# Reading a Nanobody Interface, One Substitution at a Time

A proline makes a distinctive landmark on this target. It sits in a loop that leads into a helix, and it offers a rigid, greasy surface and a backbone that can hydrogen bond. Around it lie acidic side chains, small helix residues and, on a second helix, an isoleucine beside a glutamate.

The target is a YkuS family protein from Sporosarcina, and the binder is a nanobody, a single antibody domain. Residues are numbered sequentially along each chain.

Target sequence: MKRIAIEQPYEDVATALQARGYETKMFNSDEDVKGYDIGVVRAINEGNTQEFDFPVVSMRGMTIEEAVDAVEHKANLMQ

Starting binder sequence: QVQLQESGGGLVQPGGSLRLSCAASGSIDSDYSTGWYRQAPGKQREPVAISLSSGSTYYAEPVKGRFTISRDNAQNKVYLQMNSLKPEDTAVYYCWLYQREVGESSWGQGTQVTVSS

Backbone model:
Amino acid sequence: MKRIAIEQPYEDVATALQARGYETKMFNSDEDVKGYDIGVVRAINEGNTQEFDFPVVSMRGMTIEEAVDAVEHKANLMQ
Amino acid sequence: QVQLQESGGGLVQPGGSLRLSCAASGSIDSDYSTGWYRQAPGKQREPVAISLSSGSTYYAEPVKGRFTISRDNAQNKVYLQMNSLKPEDTAVYYCWLYQREVGESSWGQGTQVTVSS
Repeated sequence: MKRIAIEQPYEDVATALQARGYETKMFNSDEDVKGYDIGVVRAINEGNTQEFDFPVVSMRGMTIEEAVDAVEHKANLMQ
Repeated sequence: QVQLQESGGGLVQPGGSLRLSCAASGSIDSDYSTGWYRQAPGKQREPVAISLSSGSTYYAEPVKGRFTISRDNAQNKVYLQMNSLKPEDTAVYYCWLYQREVGESSWGQGTQVTVSS
């Protein structure tokens, strides 16, 4: 079961992913986040100070549905 | 800010049907996500049926084809039609509402559904 870290305020994305069977955890931008398989973040900016040790999906320019699909795609590639 | 009240739970035989209702009141934007969660004894609360603000719906695999979420935005009511009920559906069912612009989710107090002979 893939574990997904979701940045606030995207609780709607988290709930949709949880319904799809993923384990989800909300985090704030100032938290150190480790031990997850995939992340959903507000944006990937040049100079972003938080380092993730897992692949991320950026919500910039995406609908909720697109983000859910992108996470699922990444999860399938890890099998 | 948002208050949710569930109703429609009860005792039903396997194969039966129930319709849950959730009345929402308070400061509600027109653009919200909503849904139903359930919690069985000894288990974690899990989403059952979700209606996103976009109109998209998501169902947990065990309930697909048996449960249908719907909403009446004019009355701020959310429904869960539960058909072909099984003992495994026994749980407390909670209404959930989320407004991303506010950044907070709201929960009802829960309604008990018991599926037993």

The proline is Pro9, followed by Tyr10, Glu11 and Asp12. The first helix continues through Thr15, Ala16 and Arg20; Ile64 and Glu65 belong to the second. The binder meets them mainly with its second and third binding loops, CDR2 and CDR3.

Structures and outcomes alike are computed by a model, not measured, and real binding may differ.

Each round makes one substitution in the reference, the best design so far. Try answering before reading the result.

## Round 1: p.Leu52Asp

In CDR2, binder Leu52 packs against the target's Ile64. Suppose p.Leu52Asp were present. Would this be predicted to be a poorer binder of the target?

Result: Yes, a poorer one is predicted, and the reference stays as it was. Asp52 still touches Ile64, and binder Ser33 gains a hydrogen bond to Asp12, but Ser54 loses its bond to Glu65. A likely cost is swapping a greasy side chain for a charged one that makes no hydrogen bond of its own here.

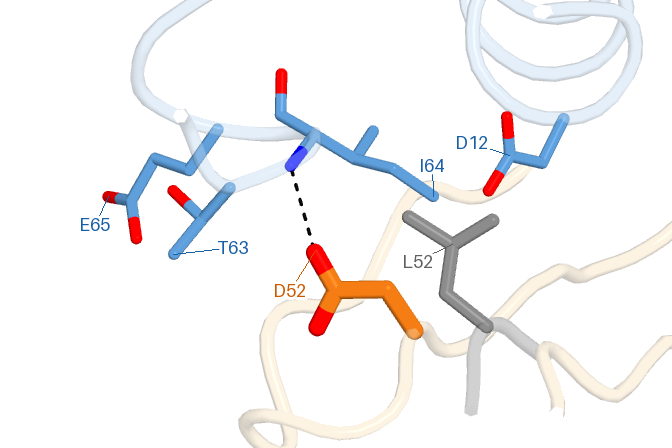
Close-up of p.Leu52Asp, with the old side chain in gray, the new one in orange and the target's Asp12, Thr63, Ile64 and Glu65 in blue. Dashes in these pictures mark polar contacts in a single prediction; a bond that most other predictions lack is treated as absent in the text.

## Round 2: p.Arg100Leu

Binder Arg100, in CDR3, packs on Pro9 and Tyr10 and forms a salt bridge with the target's Asp12. Statement: p.Arg100Leu would impair the predicted recognition of the target. True?

Result: True, recognition is predicted to be badly impaired, so Arg100 stays. The model no longer settles on a dependable placement, which leaves no new contacts to interpret. Leucine carries no charge, so losing the partner for Asp12 is a plausible reason.

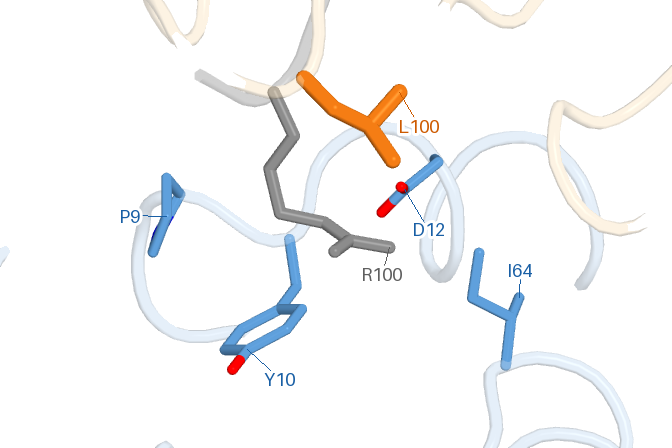
Close-up of p.Arg100Leu, the variant laid onto the earlier design's pose, with the target's Pro9, Tyr10, Asp12 and Ile64.

## Round 3: p.Ser105Glu

Ser105, late in CDR3, hydrogen bonds to the target's Glu11. State how the p.Ser105Glu substitution alters the predicted interaction between the binder and the target.

Result: It leaves the predicted interaction essentially unaltered, and the reference is kept. The bond disappears and Glu105 sits near Glu11, negative beside negative. Meanwhile, binder Arg100 adds packing against Asp12, which may offset some of the cost.

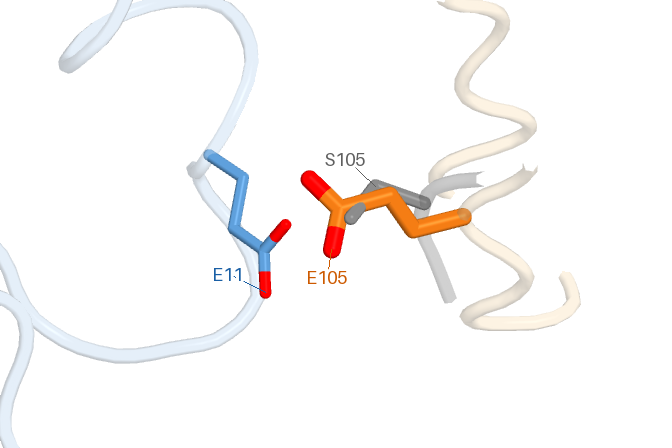
Close-up of p.Ser105Glu beside the target's Glu11.

## Round 4: p.Ser56Gln

In CDR2, Ser56 both packs on the target's Glu65 and hydrogen bonds to it. In a hypothetical where the reference acquires p.Ser56Gln, which direction would predicted binding move?

Result: Probably nowhere; the prediction stays flat and Ser56 remains. Gln56 keeps the packing but not the hydrogen bond, while Arg100 again gains packing on Asp12. The longer polar side chain seems to be tolerated, with no clear benefit from its extra reach.

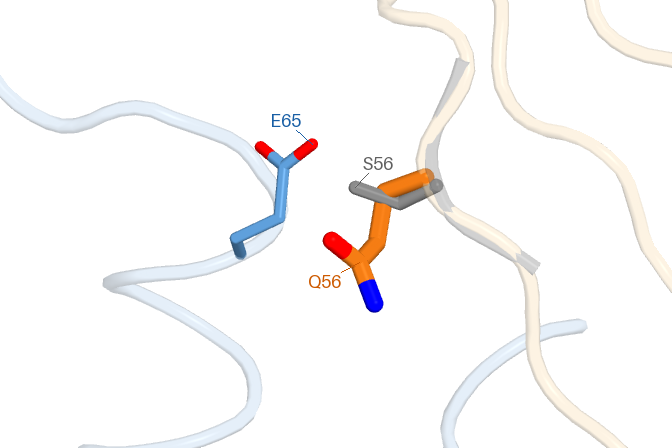
Close-up of p.Ser56Gln beside the target's Glu65.

## Round 5: p.Ser105Tyr

Back to CDR3, where Ser105 still hydrogen bonds to Glu11. Could p.Ser105Tyr give the binder a tighter predicted hold on the target?

Result: No, a much looser hold is predicted, and the substitution is dropped. The binder docks differently: Tyr105 packs on Pro9, Tyr10, Asp12 and Ile64 and hydrogen bonds to Asp12. Those are many contacts for one residue, yet the design fares far worse. The bulky ring may be incompatible with the earlier arrangement.

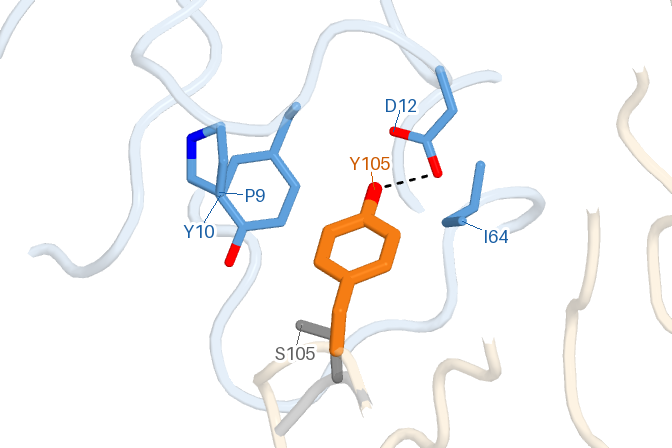
Close-up of p.Ser105Tyr, the old binder laid onto the new pose, with the target's Pro9, Tyr10, Asp12 and Ile64.

## Round 6: p.Leu52Lys

Leu52 still lies against the target's Ile64. True or false: p.Leu52Lys strengthens predicted binding to the target.

Result: False; binding is predicted to get much weaker, and Leu52 stays. No trustworthy placement emerges, so there are no contacts to compare. A long, positively charged side chain may suit the surface near Ile64 poorly. Charge alone is not a full explanation, since Asp52 in Round 1 kept its place and lost less.

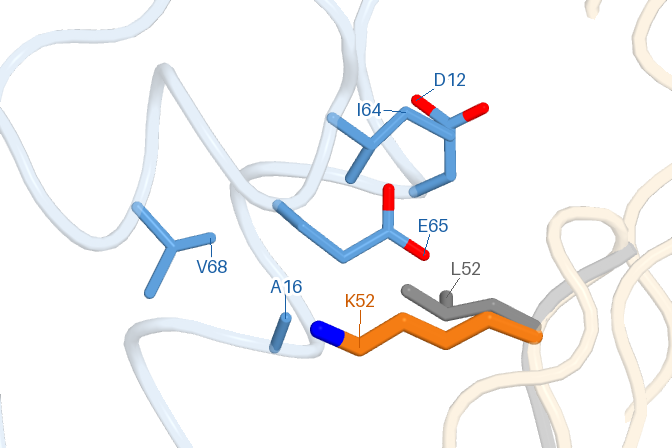
Close-up of p.Leu52Lys, the variant laid onto the earlier design's pose, with the target's Asp12, Ala16, Ile64, Glu65 and Val68.

## Round 7: p.Tyr58Phe

Binder Tyr58, in CDR2, packs on Ala16, Arg20 and Val68 of the target. Suppose p.Tyr58Phe were present. Would this be predicted to be a poorer binder?

Result: Yes, a poorer one is predicted, and Tyr58 is retained. Phe58 packs on the same three residues. Only the hydroxyl has gone, and the contacts do not show what it contributed.

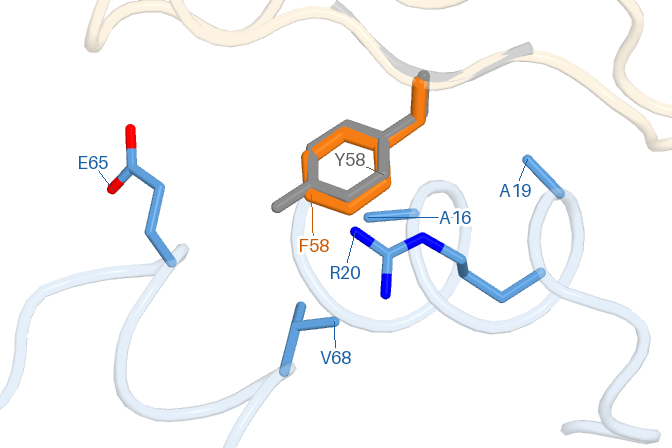
Close-up of p.Tyr58Phe, with the target's Ala16, Ala19, Arg20, Glu65 and Val68.

## Round 8: p.Tyr58Val

The same tyrosine, with the same three target neighbors, now meets a smaller replacement. Statement: p.Tyr58Val would impair the predicted recognition of the target. True?

Result: Not true; recognition is predicted to improve, and Val58 joins the reference. The listed contacts shrink to Arg20 alone, so they do not explain the gain. Perhaps a compact, greasy side chain is simply easier to accommodate here than a large ring.

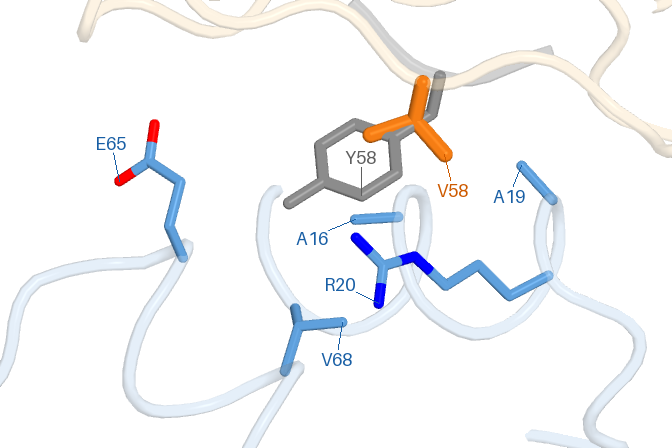
Close-up of p.Tyr58Val, with the target's Ala16, Ala19, Arg20, Glu65 and Val68.

## Round 9: p.Gly103Asn

Gly103, in CDR3, has no side chain beyond a hydrogen and makes no steady contact with the target. State how the p.Gly103Asn substitution alters the predicted interaction between the binder and the target.

Result: The interaction is predicted to be enhanced, and Asn103 joins Val58 in the reference. The new side chain packs on Pro9, while binder Trp96 gains both packing and a hydrogen bond to Glu11. Giving the loop a side chain that can reach the target is a reasonable explanation.

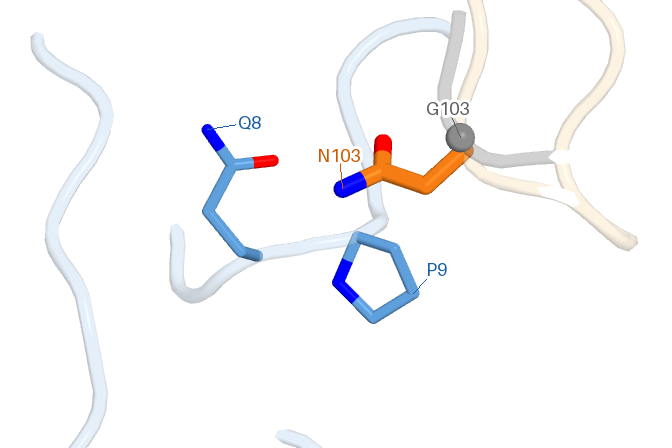
Close-up of p.Gly103Asn, with the target's Gln8 and Pro9.

## Round 10: p.Ile50Tyr

Ile50, in CDR2, packs on the target's Thr15. In a hypothetical where the reference acquires p.Ile50Tyr, which direction would predicted binding move?

Result: Sharply downward, most likely, so Ile50 stays. The model finds no placement it can stand behind. Tyrosine is much larger than isoleucine, and the likeliest problem is room.

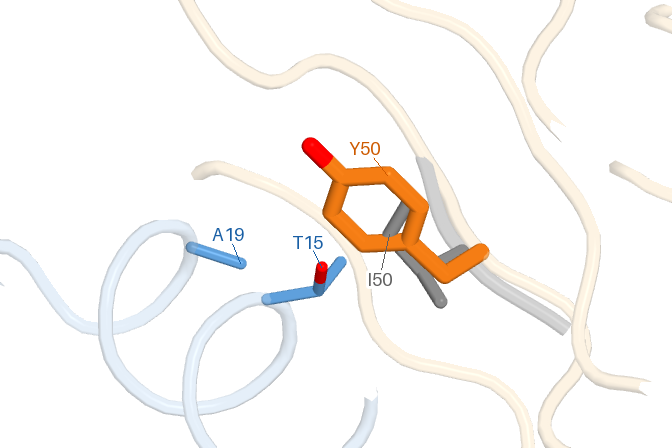
Close-up of p.Ile50Tyr, with the target's Thr15 and Ala19.

## Round 11: p.Glu104Arg

Glu104, in CDR3, makes no steady contact with the target. Could p.Glu104Arg give the binder a tighter predicted hold?

Result: No, the hold is predicted to stay similar, and Glu104 is kept. Arg104 makes no steady contact either, although neighboring Ser105 loses its hydrogen bond to Glu11. Even a full reversal of charge may matter little where the side chain does not meet the target.

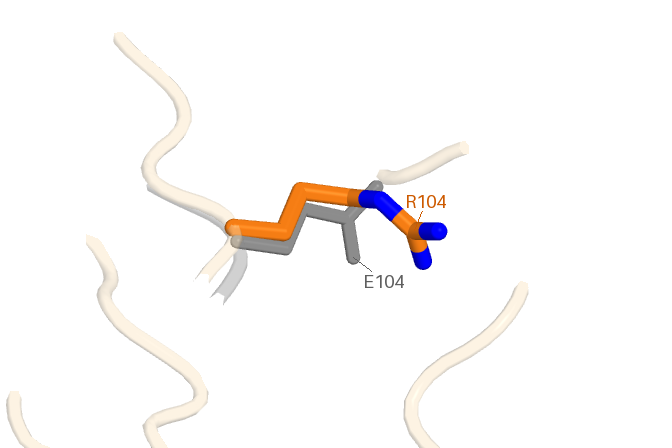
Close-up of p.Glu104Arg, with no target residue close enough to be drawn.

## Round 12: p.Leu52Asp

The substitution from Round 1 returns, now in a reference carrying Val58 and Asn103. Leu52 again packs on Ile64. True or false: p.Leu52Asp strengthens predicted binding to the target.

Result: True, binding is predicted to improve, and Asp52 enters the reference. This time Asp52 hydrogen bonds to the backbone of Ile64 as well as packing on it. Ser33 bonds to and packs on Asp12, and binder Pro47 reaches Thr15, while Ser54 and Ser56 let go of the Glu65 side chain. The new bond may be what repays the lost greasy surface. Whether Val58, Asn103 or both made the difference is not separated.

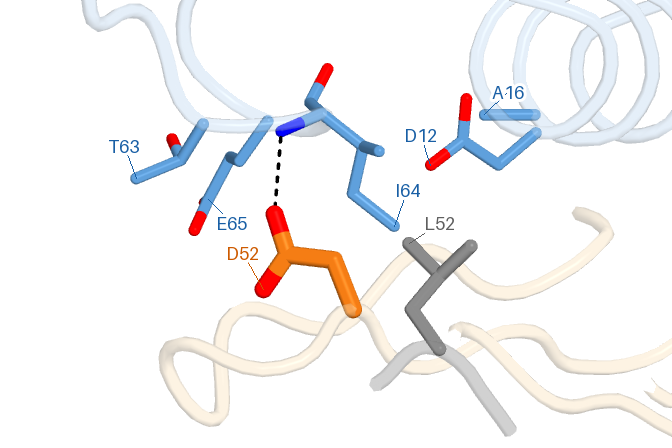
Close-up of p.Leu52Asp in the updated reference, with the target's Asp12, Ala16, Thr63, Ile64 and Glu65.

## Round 13: p.Asn103Asp

Asn103 now hydrogen bonds to the target's Gln8 and packs on Pro9. Suppose p.Asn103Asp were present. Would this be predicted to be a poorer binder?

Result: No, about as good as before by this prediction, and Asn103 stays. Asp103 keeps the Pro9 packing, loses the bond to Gln8 and brings a negative charge near Glu11. Since packing on Pro9 survives, it may be the more useful part of the contact.

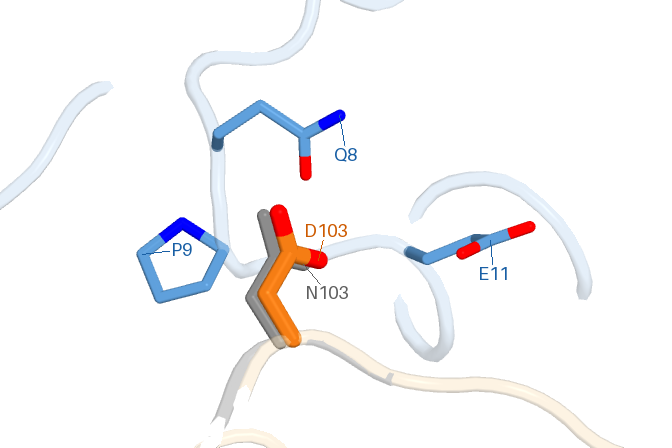
Close-up of p.Asn103Asp, with the target's Gln8, Pro9 and Glu11.

## Round 14: p.Ser56Asn

In the current reference, Ser56 packs on Thr63 and hydrogen bonds to the backbone of Glu65. Statement: p.Ser56Asn would impair the predicted recognition of the target. True?

Result: True, recognition is predicted to be impaired, and Ser56 is retained. Asn56 still packs on Thr63 but loses the hydrogen bond. That loss may contribute, though Round 4 removed a different bond at this position, in an earlier reference, without a predicted penalty.

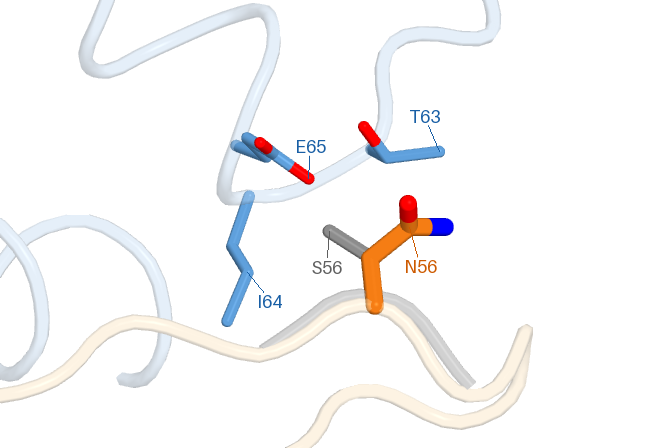
Close-up of p.Ser56Asn, with the target's Thr63, Ile64 and Glu65.

## Round 15: p.Tyr59Lys

Tyr59, at the end of CDR2, only grazes the target's Ala19 and Arg20. State how the p.Tyr59Lys substitution alters the predicted interaction between the binder and the target.

Result: It leaves the predicted interaction unaltered, and Tyr59 remains. Lys59 makes the same glancing contacts. At such a marginal position, swapping an aromatic ring for a positive charge probably has little to act on.

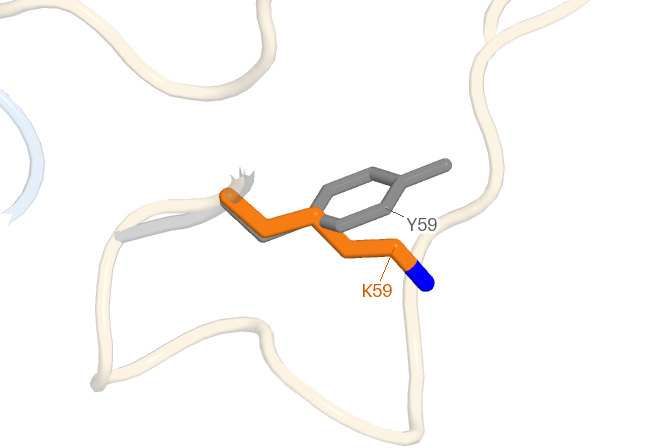
Close-up of p.Tyr59Lys, with no target residue close enough to be drawn.

## Round 16: p.Tyr98His

Tyr98, in CDR3, hydrogen bonds to the backbone of Pro9 and packs on Pro9, Glu11 and Asp12. In a hypothetical where the reference acquires p.Tyr98His, which direction would predicted binding move?

Result: Probably nowhere; it stays flat, and Tyr98 is kept. His98 preserves the hydrogen bond and the packing on both acidic residues, though not on Pro9, and Ser105 gains a bond to Glu11. Histidine is also aromatic and polar, which may be why it substitutes so well.

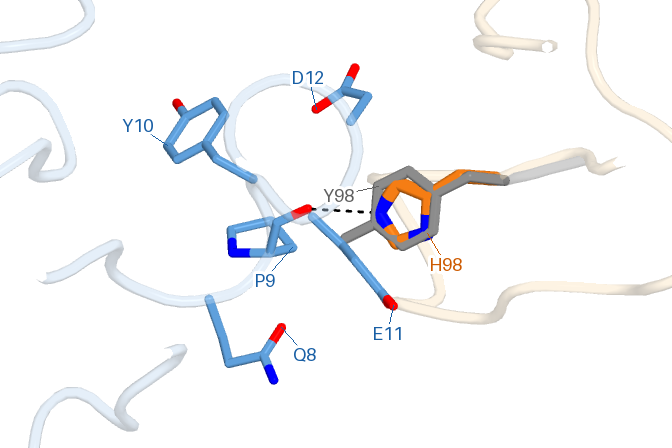
Close-up of p.Tyr98His, with the target's Gln8, Pro9, Tyr10, Glu11 and Asp12.

## Round 17: p.Ile50Leu

Ile50 now packs on Thr15, Ala16 and Ile64. Could p.Ile50Leu give the binder a tighter predicted hold on the target?

Result: No, the hold is predicted to stay similar, and Ile50 remains. Leu50 keeps Thr15 and Ala16 but loses Ile64. The two side chains are alike in size and greasiness, which fits the small effect.

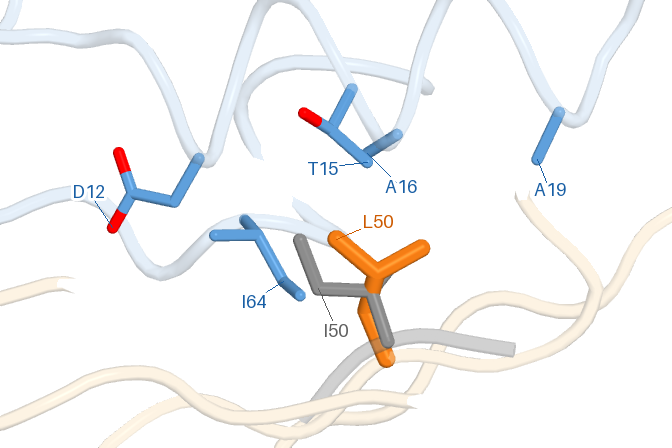
Close-up of p.Ile50Leu, with the target's Asp12, Thr15, Ala16, Ala19 and Ile64.

## Round 18: p.Val58Asn

Val58 packs on Ala16, Arg20, Ile64 and Glu65 in the current reference. True or false: p.Val58Asn strengthens predicted binding to the target.

Result: False; binding is predicted to get much weaker, and Val58 stays. Asn58 retains only Ala16 and Arg20. It is close to valine in size but polar, so the loss of a greasy surface is the likely fault.

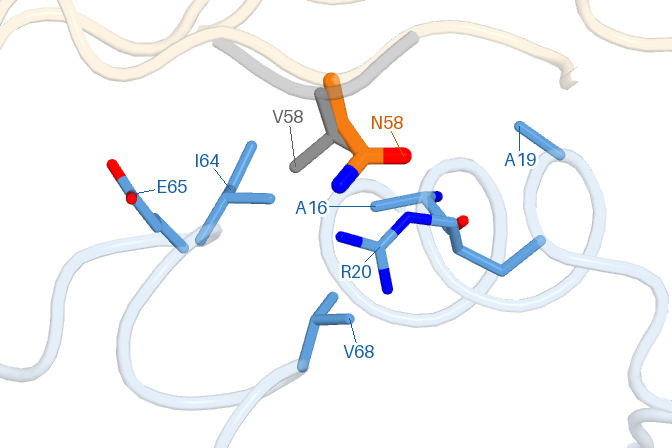
Close-up of p.Val58Asn, with the target's Ala16, Ala19, Arg20, Ile64, Glu65 and Val68.

## Round 19: p.Asn103Tyr

Asn103 still bonds to Gln8 and packs on Pro9. Suppose p.Asn103Tyr were present. Would this be predicted to be a poorer binder?

Result: No, about as good as before by this prediction, and Asn103 is kept. Tyr103 packs on Gln8 and Pro9 and hydrogen bonds to the target's Arg42. Elsewhere, Arg20 gains a hydrogen bond from the backbone of Tyr59 and a salt bridge with binder Glu61, and Arg100 packs on Pro9. The added contacts bring no predicted gain, and they do not explain why.

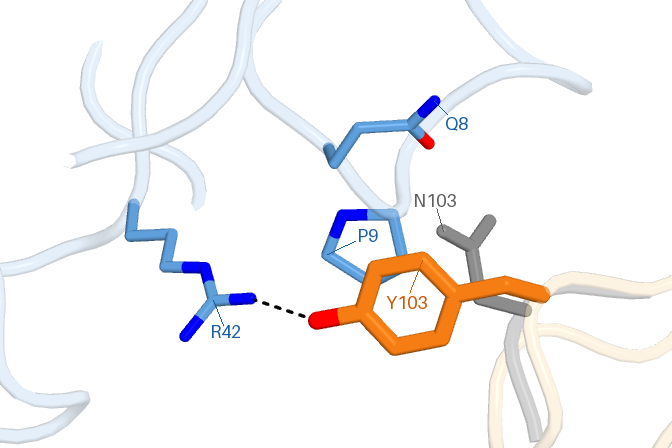
Close-up of p.Asn103Tyr, with the target's Gln8, Pro9 and Arg42.

## What this target wants from a binder

The best design overall is the one reached in Round 12, carrying p.Tyr58Val, p.Gly103Asn and p.Leu52Asp. It is predicted to be far better than the start, with a confidently modelled interface, but whether it truly binds is unknown.

Final binder sequence: QVQLQESGGGLVQPGGSLRLSCAASGSIDSDYSTGWYRQAPGKQREPVAISDSSGSTVYAEPVKGRFTISRDNAQNKVYLQMNSLKPEDTAVYYCWLYQREVNESSWGQGTQVTVSS

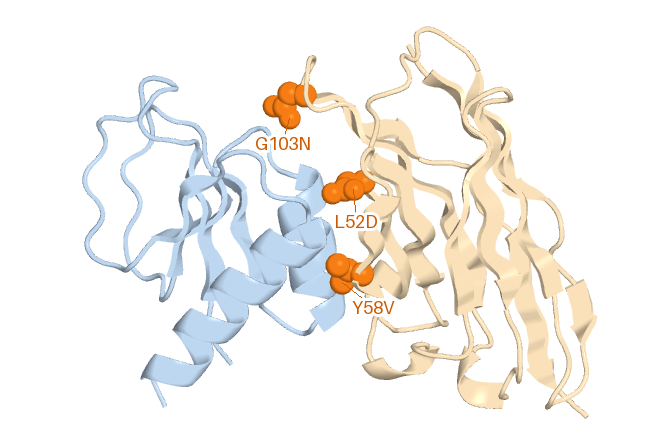
The whole final complex, target in pale blue and binder in pale orange, with the side chains that differ from the start shown as orange spheres.

Against the acidic end of the first helix, the predictions favor keeping a positive charge at binder position 100, opposite Asp12; an uncharged leucine there fares far worse. Position 98 suits an aromatic, polar side chain that can bond to the Pro9 backbone, whether tyrosine or histidine. At 103, asparagine outdoes glycine, and aspartate or tyrosine does about as well as asparagine, so packing on Pro9 appears to matter more than the exact side chain.

Near Thr15 and Ala16, position 50 wants a mid-sized greasy residue and not a bulky ring. Position 58 favors compact, greasy valine over large aromatics and, more strongly, over polar asparagine. Beside Ile64, aspartate at 52 helps only in the later reference, so its value depends on its surroundings; lysine, tried only in the starting design, does badly. Serine at 56 is a sensible default, since glutamine was neutral early on and asparagine was worse later.

Position 105 tolerates serine or glutamate but not bulky tyrosine. Positions 59 and 104 barely engage the target, and the single change tried at each made little predicted difference. Finally, a longer list of contacts is not a promise of stronger predicted binding: Tyr105 gained many and lost badly, while Val58 arrived with fewer and improved the design.